The target was glutathione-dependent formaldehyde-activating enzyme from Roseovarius.

Target sequence: MIKGACLCGAVAFRLEGKARDILGCHCGQCRKQSGFYWAATSVADEGLVMERDDGLAWFQSSQMARRGFCKICGSGLFWKPEDAPRTVVAAASLEPGHGLKMTAHVFLEDKGDYYEIGDGLPQFARFSGGENA

Starting antibody Fv, numbered sequentially along each chain: VH: DVQLQESGPSLVKPSQTLSLTCSVTGDSVTKNYWSWIRKFPGNRLEYMGYVSPSGNAYYNPSLKSRISITRDTSKNQYYLDLNSVTTEDTATYYCANRGGQYWGQGTLVTVSA VL: DIVLTQSPATLSVTPGNSVSLSCRASQSIDDNLHWYQQKSHESPRLLIKFIKMLLSGIPSRFSGSGSGTDFTLSINSVETEDFGMYFCQQRWDHPTTFGGGTKLEIK

Folding the sequences together gives this model.
């Protein structure tokens, strides 16, 4: 069981079921919301269990997806594609010791010009050959 | 605390539209994924589709040309419309949240002339 | 569509004996396999989520196991209240699907 929270604690949750390997997403929305690229895992929608949602707010970031964040401290926490039964969860929001590792970078076609990637992990222009969610 | 209740006709004629309502109490229709499931004679369950918290709907491909799932947030209700029914649509229809924690009692809909 | 095949279709058991119900997926669904019970004239009741996580209020005689494509629901020392239909469900991919069910009946 993996637990997570926003910076201020007003949004707290646990992950039930399997969480996938972490992916680094370099798309424009992920960069704008996070300030960098955004490293995240995913779980089945019903595997994201809210323990506290006082600060949870959602932004409809496209017709087919929304982004969850804390309205109090601003932490970007979730990306929810409406066409898949999974929710993407910010790796940085997870409590230490979860055991998940980043294994690839995706959406490199939209990479920012302010950083380089030097970790040797596979890099994909749009997708890792599987699902981002 | 969360309760779901189906309502609608128990008899529908072939070629008509089957229309059902699910009334939700104890939770907001905007805060969960709300589904329709049906059970045919012979105990086969079919997941028909859902409406998401944002109002988007997803349908089983086997039904996609005939099905519509919508909601009314002011009434805290969501709806099933199934067009062009045949006798093979005779089933008990359930509303439920997608995670399966809450179910309505079910309503039998018979399609016959 | 991901097909879930349940076996046997019917399982007759004397109360007090233990049983196992099988669910097989047509492709890997990781741990996204859930179990429901449905008694006559009742709505389905979620027993187990993610293979082996019992919901609150479900007796400890129920347990789940398996991985990937092969899953089992076990009932240790069946009680008279346990008779009815049992369905597995996956939500790994759209569309969500159920197995064909196993009827647990008194021998």
């Amino acid at each position: 069981m993996i637990k997570g929270a926003c910076l201020c604690g007003a949004v707290a949750f646990r992950l039930e079921g399997k969480a996938r390997d972490i992916l680094g997403c370099h798309c424009g929305q992920c960069r704008k919301q996070s300030g960098f690229y955004w490293a995240a895992t995913s779980v089945a929608d019903e595997g994201l269990v809210m323990e506290r949602d006082d600060g949870l707010a959602w932004f409809q970031s496209s017709q087919m997806a929304r982004r969850g964040f804390c309205k109090i401290c601003g932490s970007g926490l979730f990306w929810k594609p409406e066409d898949a039964p999974r929710t993407v969860v910010a790796a940085a929001s997870l409590e230490p010791g979860h055991g998940l590792k980043m294994t690839a970078h995706v959406f490199l076609e939209d990479k920012g010009d302010y950083y380089e990637i030097g970790d040797g992990l596979p890099q994909f222009a749009r997708f890792s050959g599987g699902e981002n969610a | 605390d969360v309760q779901l209740q189906e309502s609608g006709p128990s008899l529908v004629k072939p070629s008509q539209t089957l229309s059902l309502t699910c009334s939700v109490t104890g939770d907001s229709v905007t805060k969960n994924y709300w589904s329709w499931i049906r059970k045919f004679p012979g105990n086969r369950l079919e997941y028909m589709g859902y409406v998401s918290p944002s109002g988007n709907a997803y349908y089983n491909p086997s039904l996609k040309s005939r099905i519509s799932i919508t909601r009314d947030t002011s009434k805290n209700q969501y709806y099933l419309d199934l067009n062009s029914v045949t006798t093979e649509d005779t089933a008990t229809y359930y509303c439920a949240n997608r995670g399966g924690q809450y179910w309505g009692q079910g309503t039998l809909v018979t399609v016959s002339a | 569509d991901i097909v879930l095949t349940q076996s046997p279709a019917t399982l007759s058991v004397t109360p007090g004996n233990s049983v196992s119900l099988s669910c097989r997926a047509s492709q890997s669904i990781d741990d996204n396999l859930h179990w429901y019970q449905q008694k006559s004239h009742e709505s389905p009741r979620l027993l187990i989520k993610f293979i082996k996580m019992l919901l609150s209020g479900i007796p400890s005689r129920f347990s789940g196991s398996g991985s990937g494509t092969d899953f089992t629901l076990s009932i240790n020392s069946v009680e008279t209240e346990d008779f009815g239909m049992y369905f597995c469900q996956q939500r790994w991919d759209h569309p969500t699907t159920f197995g064909g069910g196993t009827k647990l009946e008194i021998k």

Every binding outcome here was computed from a predicted structure, and nothing was measured.

## Trial 1: heavy 98

The heavy Arg98 to His swap was predicted to be neutral for binding. In CDR-H3, arginine had formed a salt bridge with target Asp45 while sitting near the like charge of target Lys80. Histidine still packed against Asp45 and hydrogen-bonded to it, suggesting that a full positive charge was dispensable. The starting design remained the incumbent.

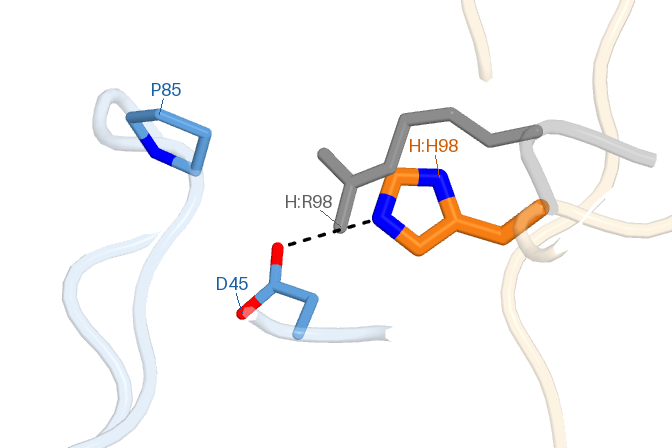
Heavy Arg98 to His beside target Asp45 and Pro85, with the old side chain gray, the new one orange and target residues blue. Only one of the repeated predictions is pictured each time, with dashes for its possible hydrogen bonds; only those that persist from model to model count as bonds in the text.

## Trial 2: light 31

Swapping light Asp31 to Gly made the modelled binding far worse. This CDR-L1 aspartate had rested against target Gly17 and Lys18, hydrogen-bonding to the latter's backbone. The variant could not be placed reliably, perhaps because glycine removed that anchor and loosened the loop. Light Asp31 stayed.

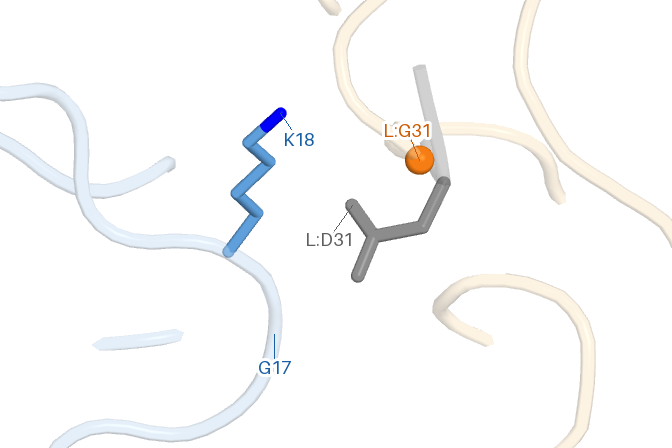
Light Asp31 to Gly beside target Gly17 and Lys18.

## Trial 3: heavy 33

Scored the heavy Tyr33 to Ser variant; predicted verdict detrimental. The CDR-H1 tyrosine had only grazed target Asp45, Arg66, Lys80 and Glu82. With serine, however, the pose shifted, breaking the links from heavy Ser54 to target Glu82 and heavy Arg98 to target Asp45. The ring's bulk may have helped seat the binder, and it was retained.

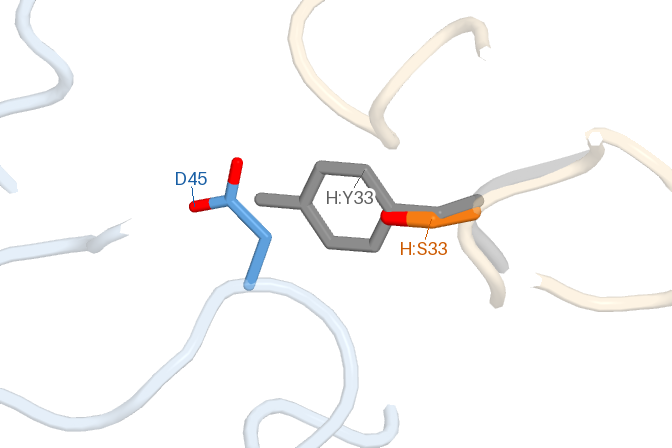
Heavy Tyr33 to Ser near target Asp45, with the old binder overlaid on the new pose.

## Trial 4: heavy 98 and light 50

Predicted binding after heavy Arg98 to Tyr and light Phe50 to Asn was far weaker. No dependable pose emerged, and the incumbent stood. The CDR-L2 phenylalanine had covered target Glu16, Gly17, Ala44, Glu46 and Gly47, a patch that a small amide would probably fill poorly. The arginine's salt bridge was removed too, so the blame could not be assigned.

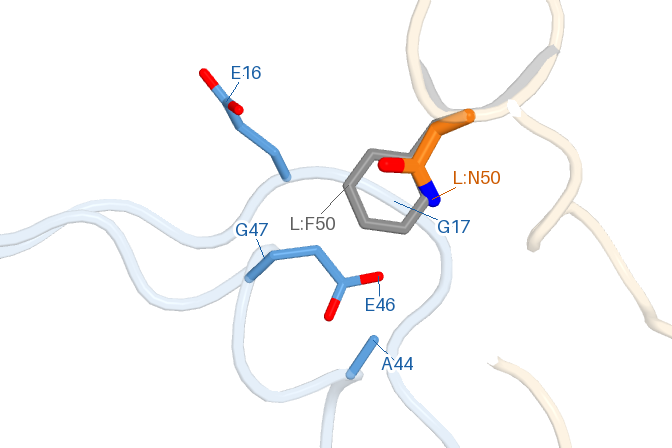
Light Phe50 to Asn, overlaid on the earlier pose, with target Glu16, Gly17, Ala44, Glu46 and Gly47.

## Trial 5: heavy 98

The computed binding call for heavy Arg98 to Tyr alone was a loss. Tyrosine merely brushed target Asp45, Glu46 and Pro85, whereas arginine and histidine had each made a polar contact with Asp45, which seemed to be this position's job. The swap was dropped. Its milder loss implied that light Phe50 to Asn had added harm in trial 4.

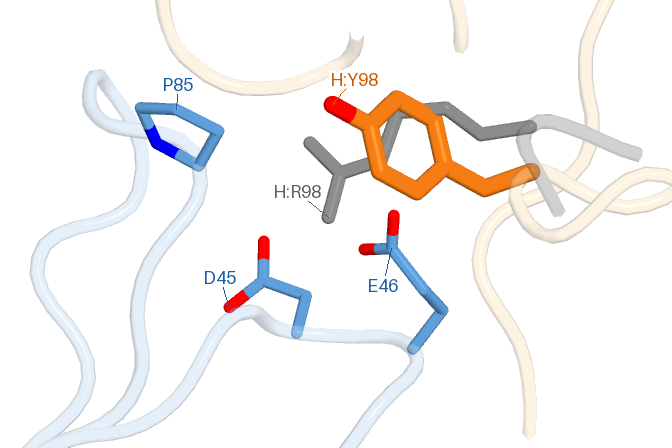
Heavy Arg98 to Tyr beside target Asp45, Glu46 and Pro85.

## Trial 6: light 91

Honestly, the light Arg91 to Ala mutant looked like an improvement in the prediction. It gave up a CDR-L3 salt bridge to target Glu46, which alanine scarcely reached, while light Asn32 gained a hydrogen bond to that glutamate. The long arginine may have cost more in crowding or desolvation than its charge repaid. This variant became the incumbent.

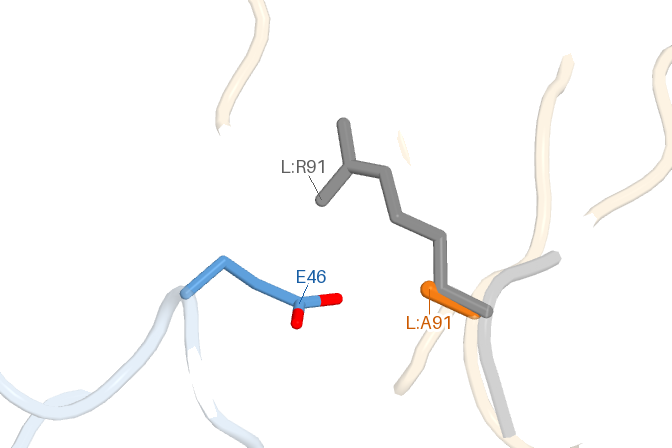
Light Arg91 to Ala beside target Glu46.

## Trial 7: light 49

The light Lys49 to Arg swap was predicted to hurt binding badly. The framework lysine had formed a salt bridge with target Glu16; arginine instead hydrogen-bonded to the backbone of target Glu46. Charge was conserved, so the broader guanidinium group may have fitted poorly. Lysine was kept.

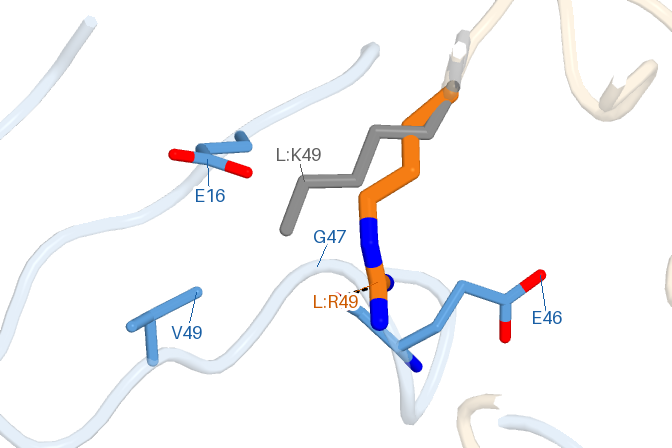
Light Lys49 to Arg among target Glu16, Glu46, Gly47 and Val49.

## Trial 8: heavy 99

Swapping heavy Gly99 to Ile made the design bind better in the model. Glycine had made no lasting contact, whereas isoleucine packed against target Asp45 and Glu46, plausibly filling space beside CDR-H3. Even acidic residues offer carbon surfaces for packing. Heavy Tyr33 and Ser52 gained contacts with target Glu82, although hydrogen bonds to target Arg66 and Glu46 disappeared, including the one gained in trial 6. The swap was carried forward.

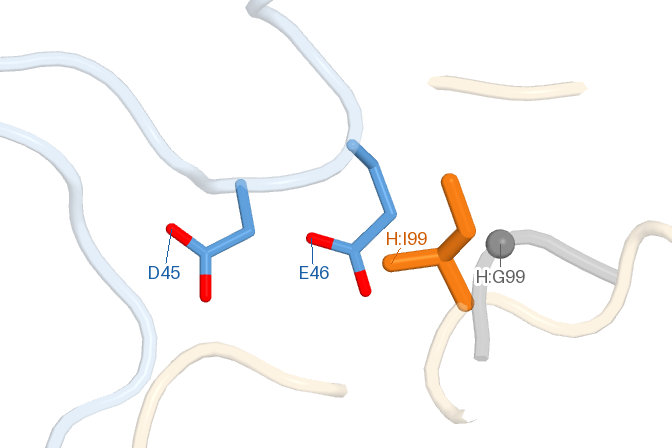
Heavy Gly99 to Ile beside target Asp45 and Glu46.

## Trial 9: light 94

Scored the light His94 to Leu variant; computed verdict beneficial. Leucine kept the CDR-L3 packing against target Ala84 and Pro85 but lost histidine's hydrogen bond to the backbone of target Asp83. A nonpolar side chain apparently suited this nonpolar patch better, and it joined the incumbent.

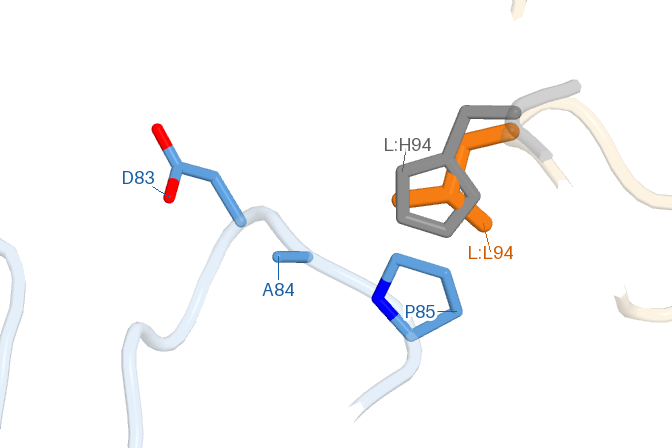
Light His94 to Leu beside target Asp83, Ala84 and Pro85.

## Trial 10: heavy 99 and light 94

Modelled binding after heavy Ile99 to Gly and light Leu94 to Asp was much weaker. Glycine surrendered the packing against target Asp45 and Glu46, while aspartate only skimmed target Pro85. Heavy Tyr33 and Tyr50 also lost their hold on target Glu82. Undoing an earlier gain and putting charge beside a nonpolar patch could both have contributed. Neither swap was kept.

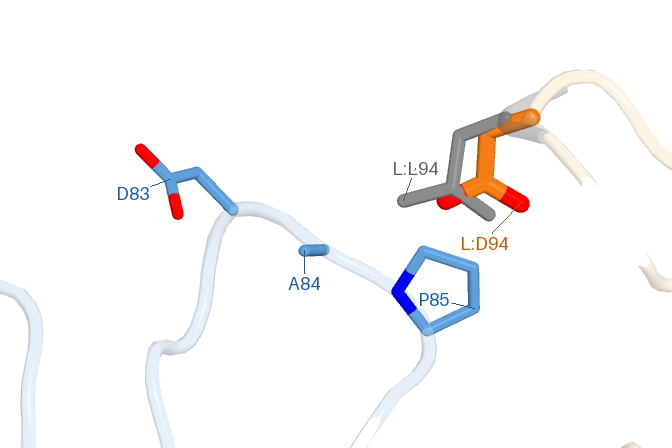
Light Leu94 to Asp beside target Asp83, Ala84 and Pro85.

## Trial 11: light 49

The predicted binding call for light Lys49 to Ala was a large loss. In the incumbent, lysine reached both target Glu16 and the backbone of target Glu46. A methyl group could supply neither interaction, which may explain why no trustworthy pose was found. The swap was discarded.

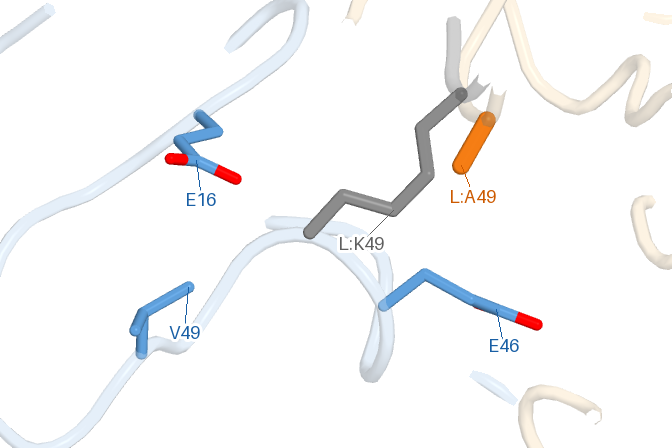
Light Lys49 to Ala, overlaid on the earlier pose, with target Glu16, Glu46 and Val49.

## Trial 12: light 49

On the updated incumbent, the light Lys49 to Arg mutant looked like a step backward in predicted binding. This time arginine preserved both of lysine's interactions, so its own contacts did not explain the result. Heavy Tyr33 lost packing against target Glu82, as did heavy Ile99 against target Asp45, hinting that the larger group disturbed the fit elsewhere. Lysine stayed again.

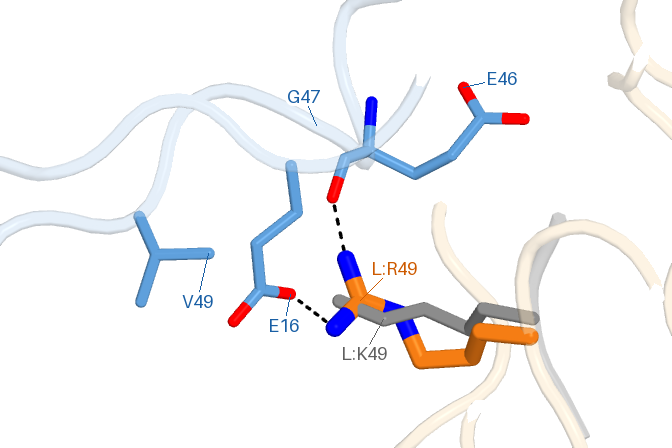
Light Lys49 to Arg with target Glu16, Glu46, Gly47 and Val49.

## Trial 13: light 31

The light Asp31 to Leu swap hurt computed binding. Leucine still lay against target Gly17 and Lys18 but could not accept the backbone hydrogen bond. Together with the glycine result, this suggested that both packing and the polar bond mattered. The incumbent was unchanged.

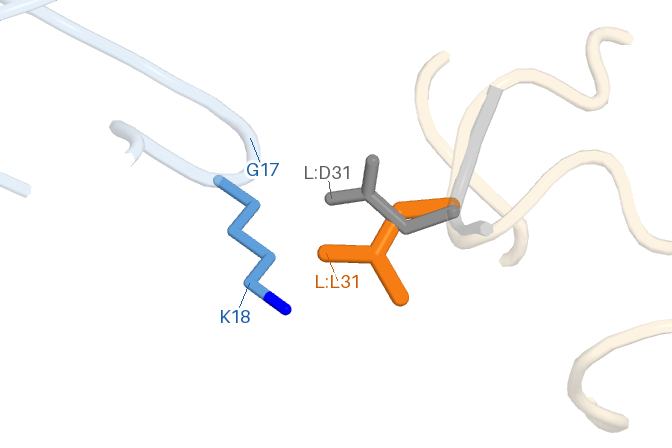
Light Asp31 to Leu beside target Gly17 and Lys18.

## Trial 14: heavy 58 and 100

Together, heavy Tyr58 to Ile and heavy Gly100 to Leu made the predicted binding better. The CDR-H2 tyrosine had no persistent contact in the incumbent, while isoleucine settled against target Met64 and Asp83. Heavy position 100 made no steady contact before or after, though leucine might have shaped CDR-H3. Neither swap was tested alone, so neither could take the credit. Both were carried forward.

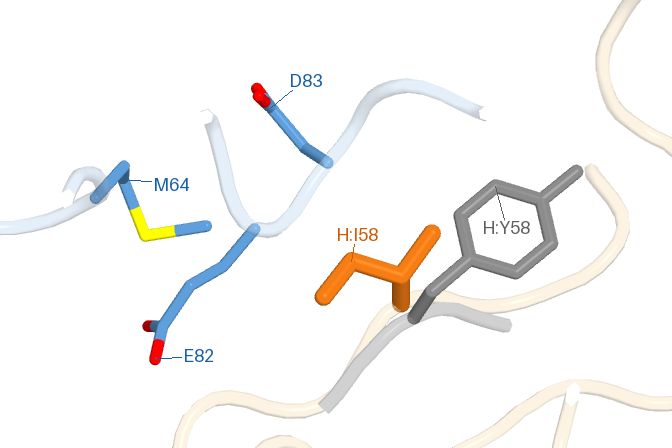
Heavy Tyr58 to Ile beside target Met64, Glu82 and Asp83.

## Trial 15: heavy 33

Scored the heavy Tyr33 to Arg variant; predicted verdict inconsequential. Tyrosine's packing against target Lys80 and Glu82 gave way to a salt bridge with target Asp45, close to the positive Lys80. Gains and costs may have cancelled, with arginine supplying bulk that serine had lacked. Tyrosine remained.

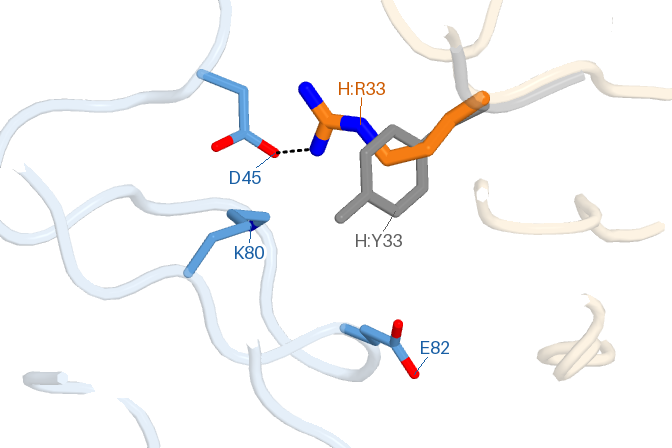
Heavy Tyr33 to Arg beside target Asp45, Lys80 and Glu82.

## Final design and target preferences

The best design carried heavy Tyr58 to Ile, Gly99 to Ile and Gly100 to Leu, with light Arg91 to Ala and His94 to Leu. Its interface was modelled confidently, and its predicted binding was far better than the start's.

Final sequence: VH: DVQLQESGPSLVKPSQTLSLTCSVTGDSVTKNYWSWIRKFPGNRLEYMGYVSPSGNAIYNPSLKSRISITRDTSKNQYYLDLNSVTTEDTATYYCANRILQYWGQGTLVTVSA VL: DIVLTQSPATLSVTPGNSVSLSCRASQSIDDNLHWYQQKSHESPRLLIKFIKMLLSGIPSRFSGSGSGTDFTLSINSVETEDFGMYFCQQAWDLPTTFGGGTKLEIK

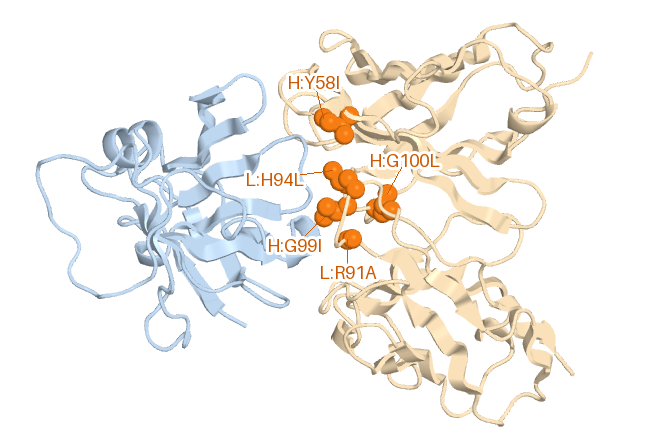
The final complex, with the target pale blue, the binder pale orange and side chains that differ from the start as orange spheres.

The predictions favored well-fitted polar anchors on this largely acidic site: light Lys49 at target Glu16, light Asp31 at the backbone of target Lys18, and arginine or histidine at heavy 98 for target Asp45. Heavy Tyr50, Ser52, Ser54 and Asn56 hydrogen-bonded to target Glu82, but were never varied.

Around those anchors, the predictions favored nonpolar packing from light Phe50, light Leu94 and heavy Ile99, along with heavy Ile58 and Leu100 as a pair. They preferred a large side chain at heavy 33 and a small one at light 91, even at the price of a salt bridge. They disfavored arginine or alanine at light 49, glycine or leucine at light 31, serine at heavy 33 and tyrosine at heavy 98. Asparagine at light 50 and aspartate at light 94 also looked risky, though each appeared only in a double swap.